# Side-chain substitutions in a minibinder against an Actinoplanes DUF6891 protein

The target was a DUF6891 domain-containing protein from Actinoplanes, possibly just one domain of it.

Target sequence: MTGTDRERLDTALANLRGQGVAVVVDLSGSSGVRDWDHADYLKAAATAGTGRWVGTHVGCDEHRGAYWDADGTLRYGHTNKPVTEVWLHHSHPEVARLLVDALAAAGLAVSWDGNPDSSVLLALAGGR

Starting binder: QHMSYETQRALRRIAVEEFRDDGESLEQIRKLLKEIGKHQGFDPEELEEVIEEILKEIKEEYGA

A model of the two together, with the target as the first chain:
């Protein structure tokens, strides 16, 4: 096992971009919880000339976002507790499959129940 | 393809932000929403109806 979860995620997202998927994933900064709103994803995909996208946001009860700690651990900004689950949204079930495969190939714990309306669950190690 | 409520809300948010924040004309916004729907594969008739409703709401809310 090499690298951090941050590095593994970056590898997977680069893999998806190489396959022509618009990737709108920002797990750091002052992002807040937003409803299941696809606006940013739809716009990014159209700008890239595609209908295929993956997107996420890190939800928190206090709307403070998340940050990457120096050791590569994703943490909620308001509690500093590790983020252990990230839900990744997708445009189509075939994109969800590409996402699952890319995350798994990068060495990340990922699951998806196969339902076209379900998001893909990324499980982060927490405290790592 | 049928557009969900979440999708229609997303298109509305895009349109409002383009109008209010970026100063785009209603015609430019229409073009953008049509391009989004083309890439997503939405039914063109349904998309047109949703777009016209959104643009009407913008005109009424913001006096365009």
């Amino acid at each position: 096992m090499t690298g951090t979860d941050r590095e593994r995620l970056d590898t997977a997202l680069a893999n998806l971009r190489g396959q022509g998927v618009a990737v709108v994933v920002d797990l750091s900064g002052s992002s807040g919880v937003r409803d299941w709103d696809h606006a940013d994803y739809l716009k990014a995909a159209a700008t890239a000339g595609t209908g295929r996208w993956v997107g996420t946001h890190v939800g928190c009860d206090e709307h403070r976002g998340a940050y990457w700690d120096a050791d590569g651990t994703l943490r909620y900004g308001h509690t500093n507790k590790p983020v252990t689950e990230v839900w990744l949204h997708h445009s189509h079930p075939e994109v969800a499959r590409l996402l699952v495969d890319a995350l798994a190939a990068a060495g990340l714990a990922v699951s998806w129940d196969g339902n076209p309306d379900s998001s893909v669950l990324l499980a982060l190690a927490g405290g790592r | 393809q049928h557009m969900s409520y979440e999708t229609q809300r997303a298109l509305r948010r895009i349109a409002v932000e383009e109008f209010r924040d970026d100063g785009e004309s209603l015609e430019q916004i229409r073009k953008l929403l049509k391009e989004i729907g083309k890439h997503q594969g939405f039914d063109p008739e349904e998309l047109e109806e949703v777009i016209e409703e959104i643009l009407k709401e913008i005109k009424e809310e913001y006096g365009a």

Every structure and binding outcome here came from computation, and none was measured.

## Binder helices 1 and 2

Round 1 introduced p.Arg9Leu and p.Gln40Pro into the starting binder, and predicted affinity decreased sharply. Binder Arg9 had only grazed target Trp36 and Asp37, whereas binder Gln40 had rested against target Leu42 and Gly51 and hydrogen-bonded to the latter's backbone. The variant could not be placed reliably. Proline cannot donate that bond and tends to disrupt helices, making it a plausible but unconfirmed culprit.

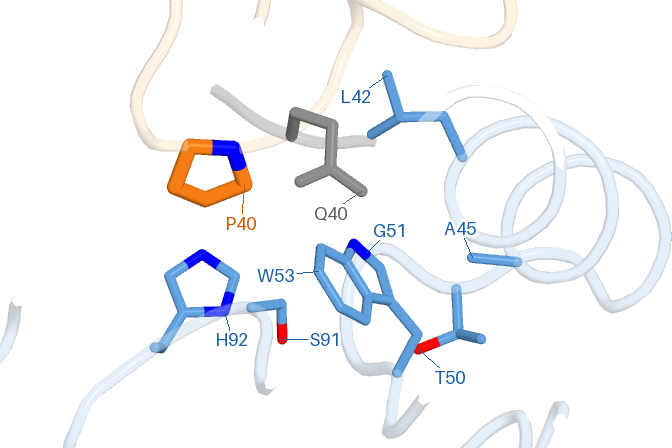
The p.Gln40Pro variant overlaid on the earlier pose near target Leu42 and Gly51, with the old side chain gray, the new one orange and target residues blue. Only one of the repeated predictions is pictured each time, with dashes for its possible hydrogen bonds; the text follows the consensus of the predictions, so the two can differ.

Round 2 tested p.Ala10Ile alone, which was expected to reduce affinity. Binder Ala10, in helix 1, had sat against target Ala39. A branched side chain may have been too bulky there, though the resulting pose was too uncertain to tell.

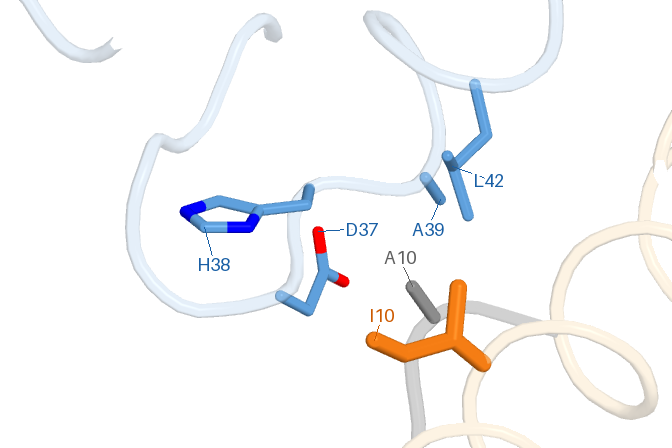
Binder p.Ala10Ile beside target Asp37, His38 and Ala39.

Round 3 combined p.Ala10Ile with p.Ile36Val, and predicted binding was reduced. Binder Ile36, in helix 2, had lain against target Leu42 and Ala46, a nonpolar surface that valine might cover less fully. No dependable pose emerged, and valine's own effect remained unclear.

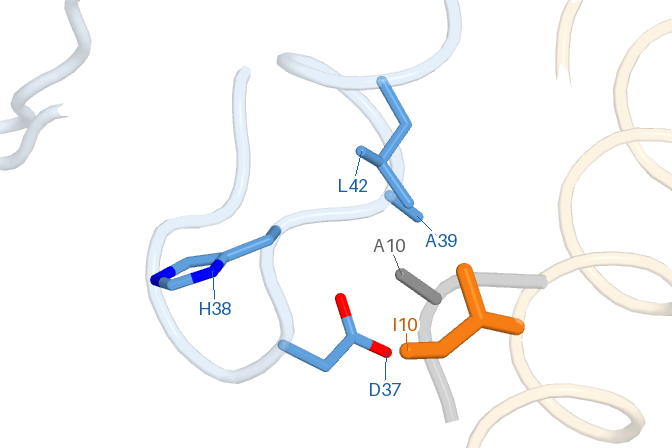
Binder p.Ala10Ile near target Ala39 and Leu42.

In round 4, p.Met3Leu and p.His39Leu together improved predicted binding. Binder position 3 lay in a loop and made no consistent contact with either side chain. In helix 2, Leu39 kept histidine's contacts with target Gly49 and Thr50 and also reached Ala46, suggesting that an aliphatic group suited this patch of small residues. Binder Arg9 gained a hydrogen bond to the target Trp36 backbone, and binder Gln40 gained bonds to target Trp53 and, through its own backbone, His92. Both substitutions were carried forward as the incumbent, the best design so far.

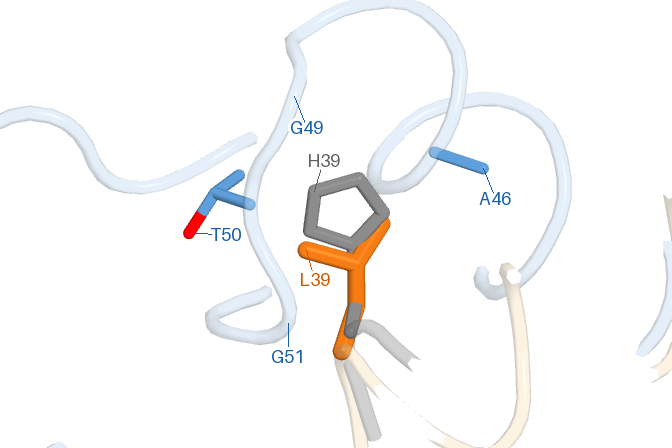
Binder p.His39Leu beside target Ala46, Gly49 and Thr50.

Round 5 applied p.Ala10Ile to this incumbent, and predicted affinity decreased. Binder Ile10 touched target Asp37 in addition to alanine's partners, His38 and Ala39. However, binder Arg9 and Gln40 lost their hydrogen bonds to target Trp36 and Trp53, and binder Arg13 left target Ala39. The extra bulk probably disturbed the surrounding fit.

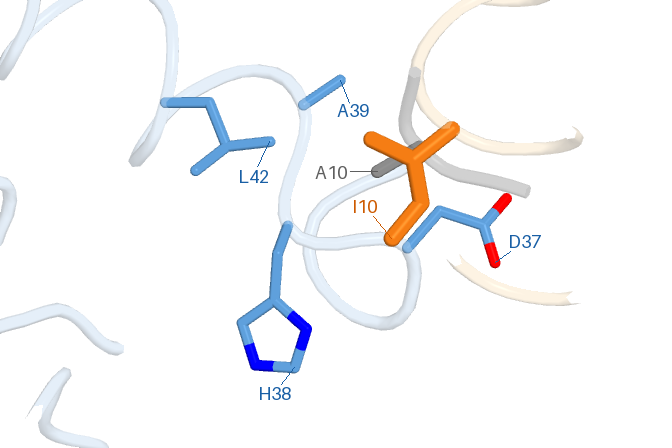
Binder p.Ala10Ile with target Asp37, His38 and Ala39.

Round 6 brought p.Leu11Thr and p.Gln40Ala, a pair expected to reduce affinity. Binder position 11 lost its faint contact with target Leu42. Binder Ala40 kept the backbone hydrogen bond to target His92 but lacked glutamine's packing with Leu42 and Gly51 and its bonds to Gly51 and Trp53. Removing the amide seemed the likelier cost, although it was not tested alone.

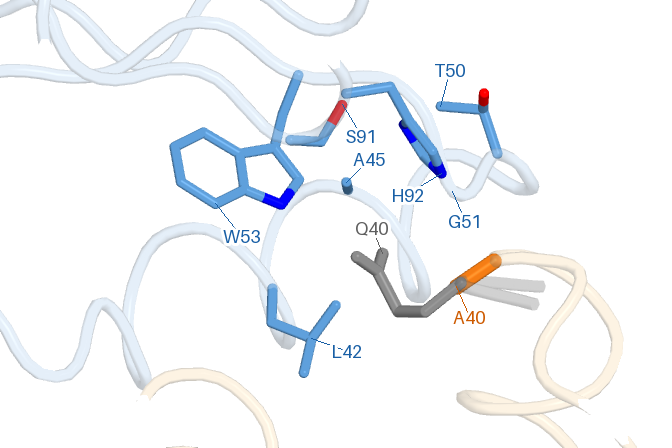
Binder p.Gln40Ala among target Leu42, Gly51, Trp53 and His92.

## The binder's N-terminus and helix 1

With p.Gln1Arg and p.Glu49Lys in round 7, predicted affinity increased. Binder Gln1 had merely brushed target Ser91 and His92. Arg1 lay against His92 and hydrogen-bonded to it and to the Ser91 backbone, plausibly helped by its length and hydrogen-bond donors. Binder position 49, in helix 3, stayed clear of the target, though its charge reversal could have contributed. Both substitutions joined the incumbent, despite the loss of binder Arg9's bond to target Trp36.

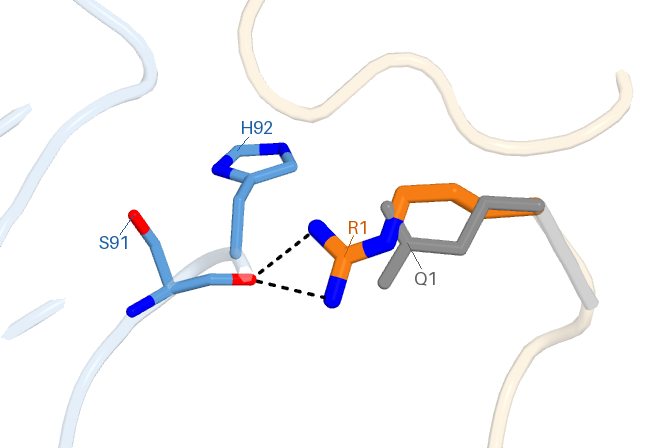
Binder p.Gln1Arg beside target Ser91 and His92.

Round 8 paired p.Ala10His with p.Arg13Ile, and predicted binding was greatly reduced. Binder His10 hydrogen-bonded to the backbone of target Trp36 and His38 but lost alanine's contact with Ala39. Binder Ile13 still touched target Asp37 and Ala39, yet could not reproduce arginine's salt bridge to Asp37. The lost charge, crowding at position 10, or both may have outweighed the new bonds.

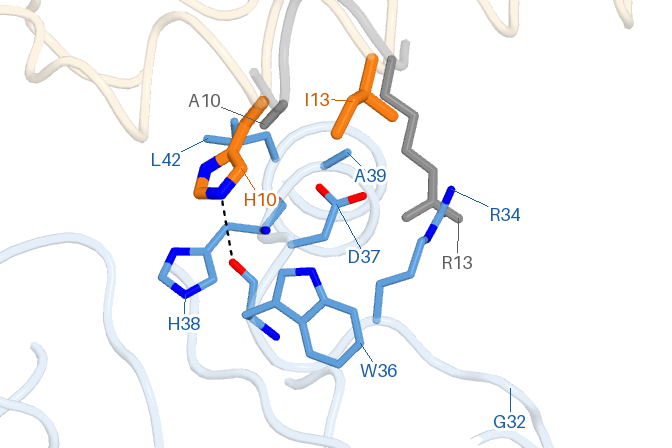
Binder p.Ala10His and p.Arg13Ile near target Trp36, Asp37, His38 and Ala39.

Round 9 made the single substitution p.Thr7Ile, which was expected to enhance affinity. Binder Thr7, in helix 1, had no lasting contact, and Ile7 only skimmed target Leu42. Meanwhile, binder Arg1 lost packing with target His92, binder Arg13 lost packing with target Asp37, and binder Gln40 lost its backbone bond to target His92. A nonpolar neighbor might suit Leu42, but the contacts did not explain the gain. Ile7 was retained in the incumbent.

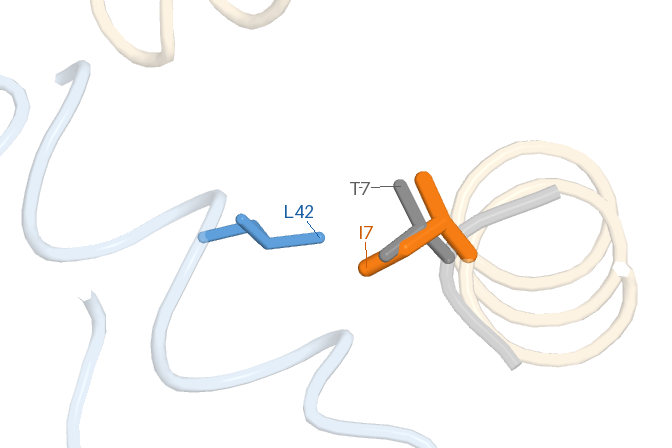
Binder p.Thr7Ile next to target Leu42.

## The target's charged residues and neighboring helix

Round 10 tried p.Arg13Lys with p.Gln40Met, and predicted affinity decreased steeply. Binder Arg13 had formed salt bridges with target Asp37 and Asp40 while lying against Arg34. Lys13 kept only the Asp37 bridge, and binder Glu17 lost its bridge to target Arg34. Binder Met40 extended its packing to target Trp53 and Ser91 but gave up the hydrogen bond to the Gly51 backbone. Preserving charge and approximate size was apparently not enough at one or both positions.

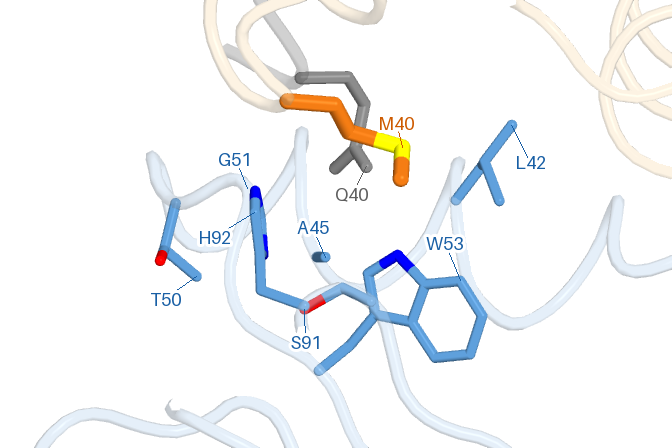
Binder p.Gln40Met among target Leu42, Gly51, Trp53 and Ser91.

For p.Arg13His and p.Glu35Thr in round 11, predicted binding was reduced. Binder His13 hydrogen-bonded to target Asp37 and touched Ala39, but being shorter and mostly neutral, it replaced neither of arginine's salt bridges. Binder position 35 lost only a marginal contact with target Ala46, so position 13 was the more likely cause.

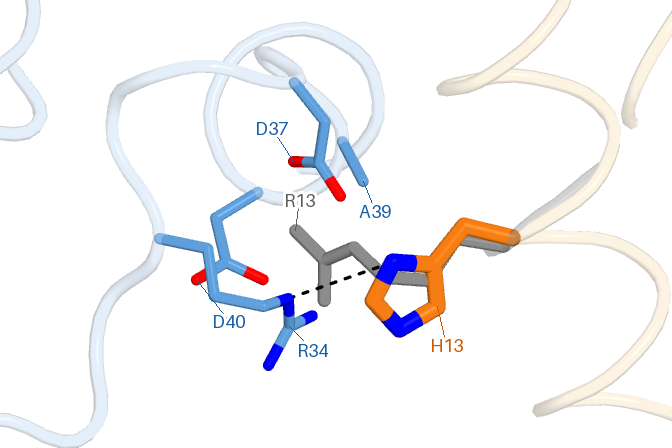
Binder p.Arg13His facing target Arg34, Asp37, Ala39 and Asp40.

The round 12 substitutions, p.Glu35Lys and p.Leu39Phe, were expected to reduce affinity considerably. Binder Lys35 settled more firmly against target Ala46 than glutamate had, and binder Phe39 touched target Ala46, Gly49 and Thr50, just as leucine did. These contacts left the drop unexplained. The rigid ring may have fitted poorly, or the added positive charge may have been unfavorable.

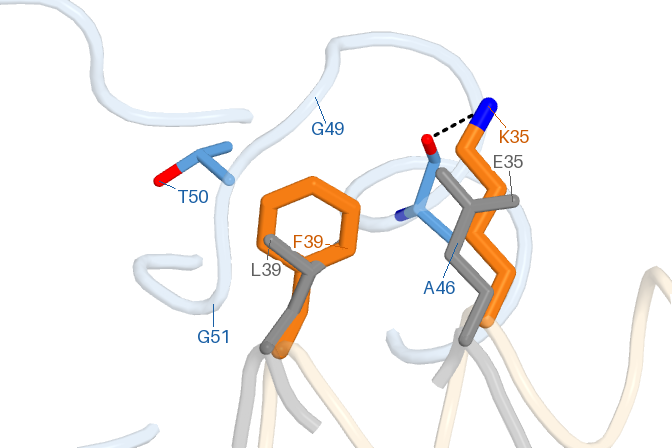
Binder p.Leu39Phe and p.Glu35Lys near target Ala46, Gly49 and Thr50.

Round 13 introduced p.Arg13Glu and p.Glu18Tyr, and predicted affinity decreased. Binder Glu13 put a negative charge near target Asp37 in place of arginine's salt bridges. Binder Glu18, in helix 1, had formed a salt bridge with target Lys43, which Tyr18 scarcely reached. Binder Glu17 also lost its bridge to target Arg34. Both substitutions removed complementary charges, so either could have been responsible.

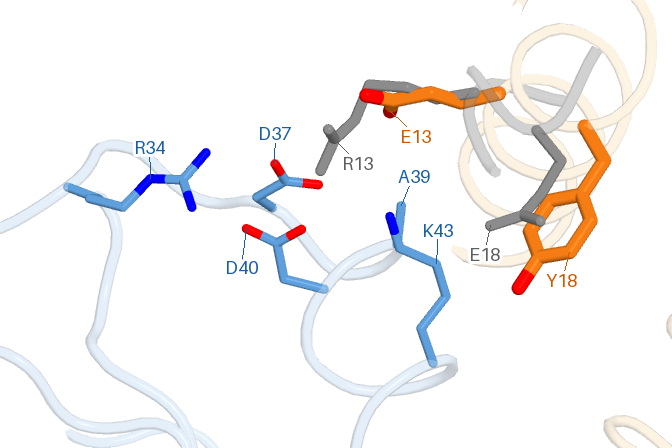
Binder p.Arg13Glu and p.Glu18Tyr opposite target Asp37, Asp40 and Lys43.

In round 14, p.Glu18Trp alone greatly reduced predicted binding. Binder Trp18 lost the salt bridge to target Lys43 and found no other stable partner. The bridges from binder Arg13 to target Asp40 and from binder Glu17 to target Arg34 also disappeared, despite new packing by binder Ile7, Ala10 and Ile14. Together with the tyrosine result, this suggested that an acid at position 18 helped align the charged face of helix 1.

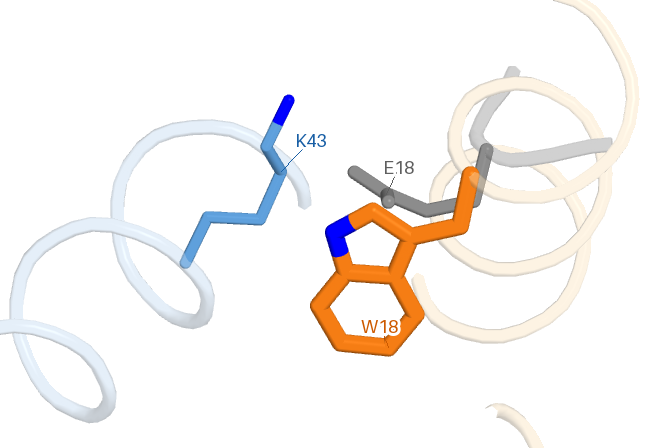
Binder p.Glu18Trp near target Lys43.

## The target's loops around Thr50 and His92

Round 15 restored the starting residues with p.Arg1Gln and p.Leu39His, and predicted affinity decreased markedly. Binder Gln1 lacked arginine's hydrogen bond to target His92, while binder His39 touched target Gly49 and Thr50 but no longer Ala46. Binder Glu17's bridge to target Arg34 went too. Since Leu3, Ile7 and Lys49 remained in the binder, at least one of Arg1 and Leu39 mattered to the prediction.

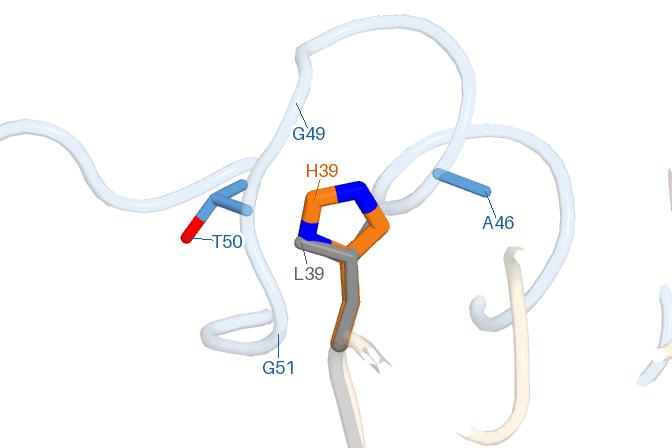
Binder p.Leu39His beside target Ala46, Gly49 and Thr50.

Round 16 combined p.Arg13Asp and p.Leu39Asn, which were expected to reduce affinity substantially. Binder Asp13, like glutamate earlier, faced target Asp37 with the same charge. Binder Asn39 lost target Ala46 and only grazed Gly49, Thr50 and Gly51. The salt bridges from binder Glu17 and Glu18 vanished as well. Repulsion and poorer packing probably both contributed.

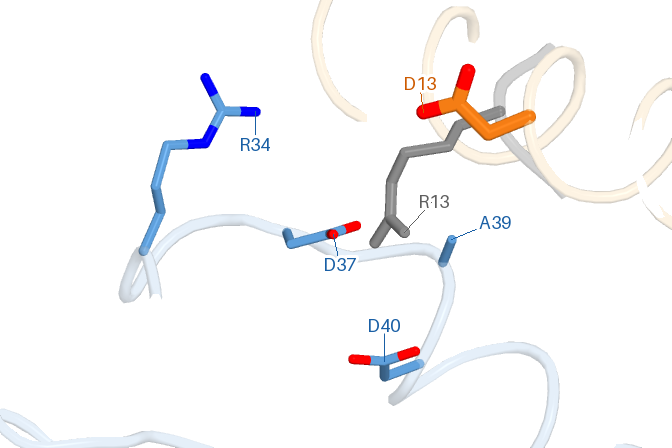
Binder p.Arg13Asp facing target Arg34, Asp37 and Asp40.

With p.Arg1His and p.Leu39Asn in round 17, predicted binding was strongly reduced. Binder His1 made no persistent contact, losing the bond to target His92, and binder Asn39 kept only target Thr50 among leucine's partners. Histidine may have been too short and asparagine too polar, but their effects could not be separated.

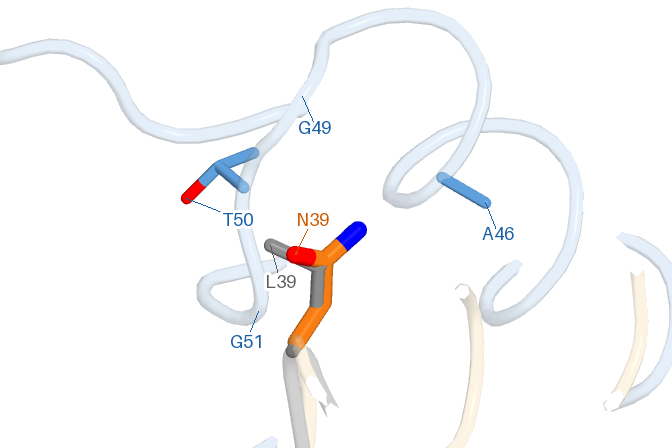
Binder p.Leu39Asn near target Ala46, Gly49 and Thr50.

Round 18 tested p.Arg1Met and p.Gln40Asp, and predicted affinity decreased by a wide margin. Binder Met1 leaned on target His92 without hydrogen-bonding to it. Binder Asp40 still touched target Gly51 and bonded to Trp53 and, through its backbone, His92, but lost the Leu42 contact and the Gly51 backbone bond. Both substitutions removed side-chain hydrogen-bond donors, a possible reason for the decline.

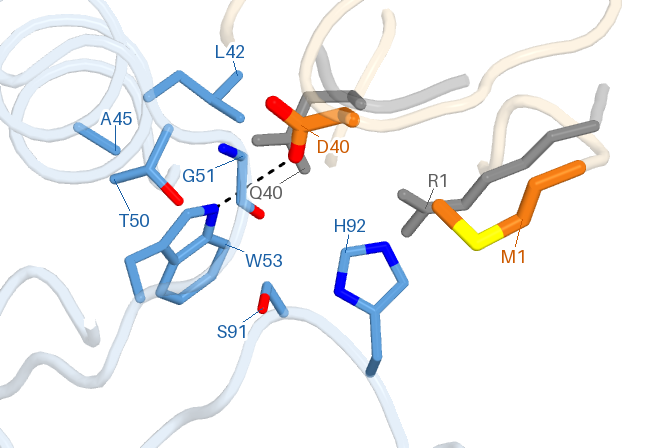
Binder p.Gln40Asp and p.Arg1Met near target Leu42, Gly51, Trp53 and His92.

## The complete interface

The best design overall was the incumbent from round 9, carrying p.Gln1Arg, p.Met3Leu, p.Thr7Ile, p.His39Leu and p.Glu49Lys. Its predicted binding was greatly improved over the start, and its interface was modelled with confidence.

Final binder: RHLSYEIQRALRRIAVEEFRDDGESLEQIRKLLKEIGKLQGFDPEELEKVIEEILKEIKEEYGA

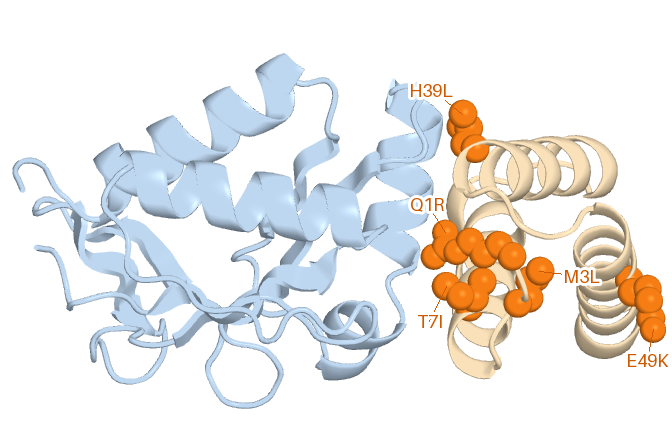
The final complex, with the target pale blue, the binder pale orange and side chains that differ from the start shown as orange spheres.

On binder helix 1, the predictions favored complementary charges: Arg13 for target Asp37 and Asp40, Glu17 for target Arg34, and Glu18 for target Lys43. They also favored a small Ala10 against target Ala39, flanked by nonpolar Ile14, and Ile7 near target Leu42.

On binder helix 2, they favored aliphatic side chains, with Ile36 against target Leu42 and Leu39 across target Ala46, Gly49 and Thr50. Binder Gln40 supplied both packing and an amide for the target Gly51 backbone. At the binder's N-terminus, Arg1 offered a long hydrogen-bond donor for target His92.

The predictions argued against bulk at binder position 10, aromatics at 18, polar or aromatic residues at 39, and replacing Arg1, Arg13 or Gln40. Only the preferences at positions 7, 10 and 18 were supported by single substitutions. The others came from paired changes or, for Ile14 and Glu17, from contacts alone. Extra packing did not reliably raise predicted affinity, especially when it came at the expense of a salt bridge or hydrogen bond.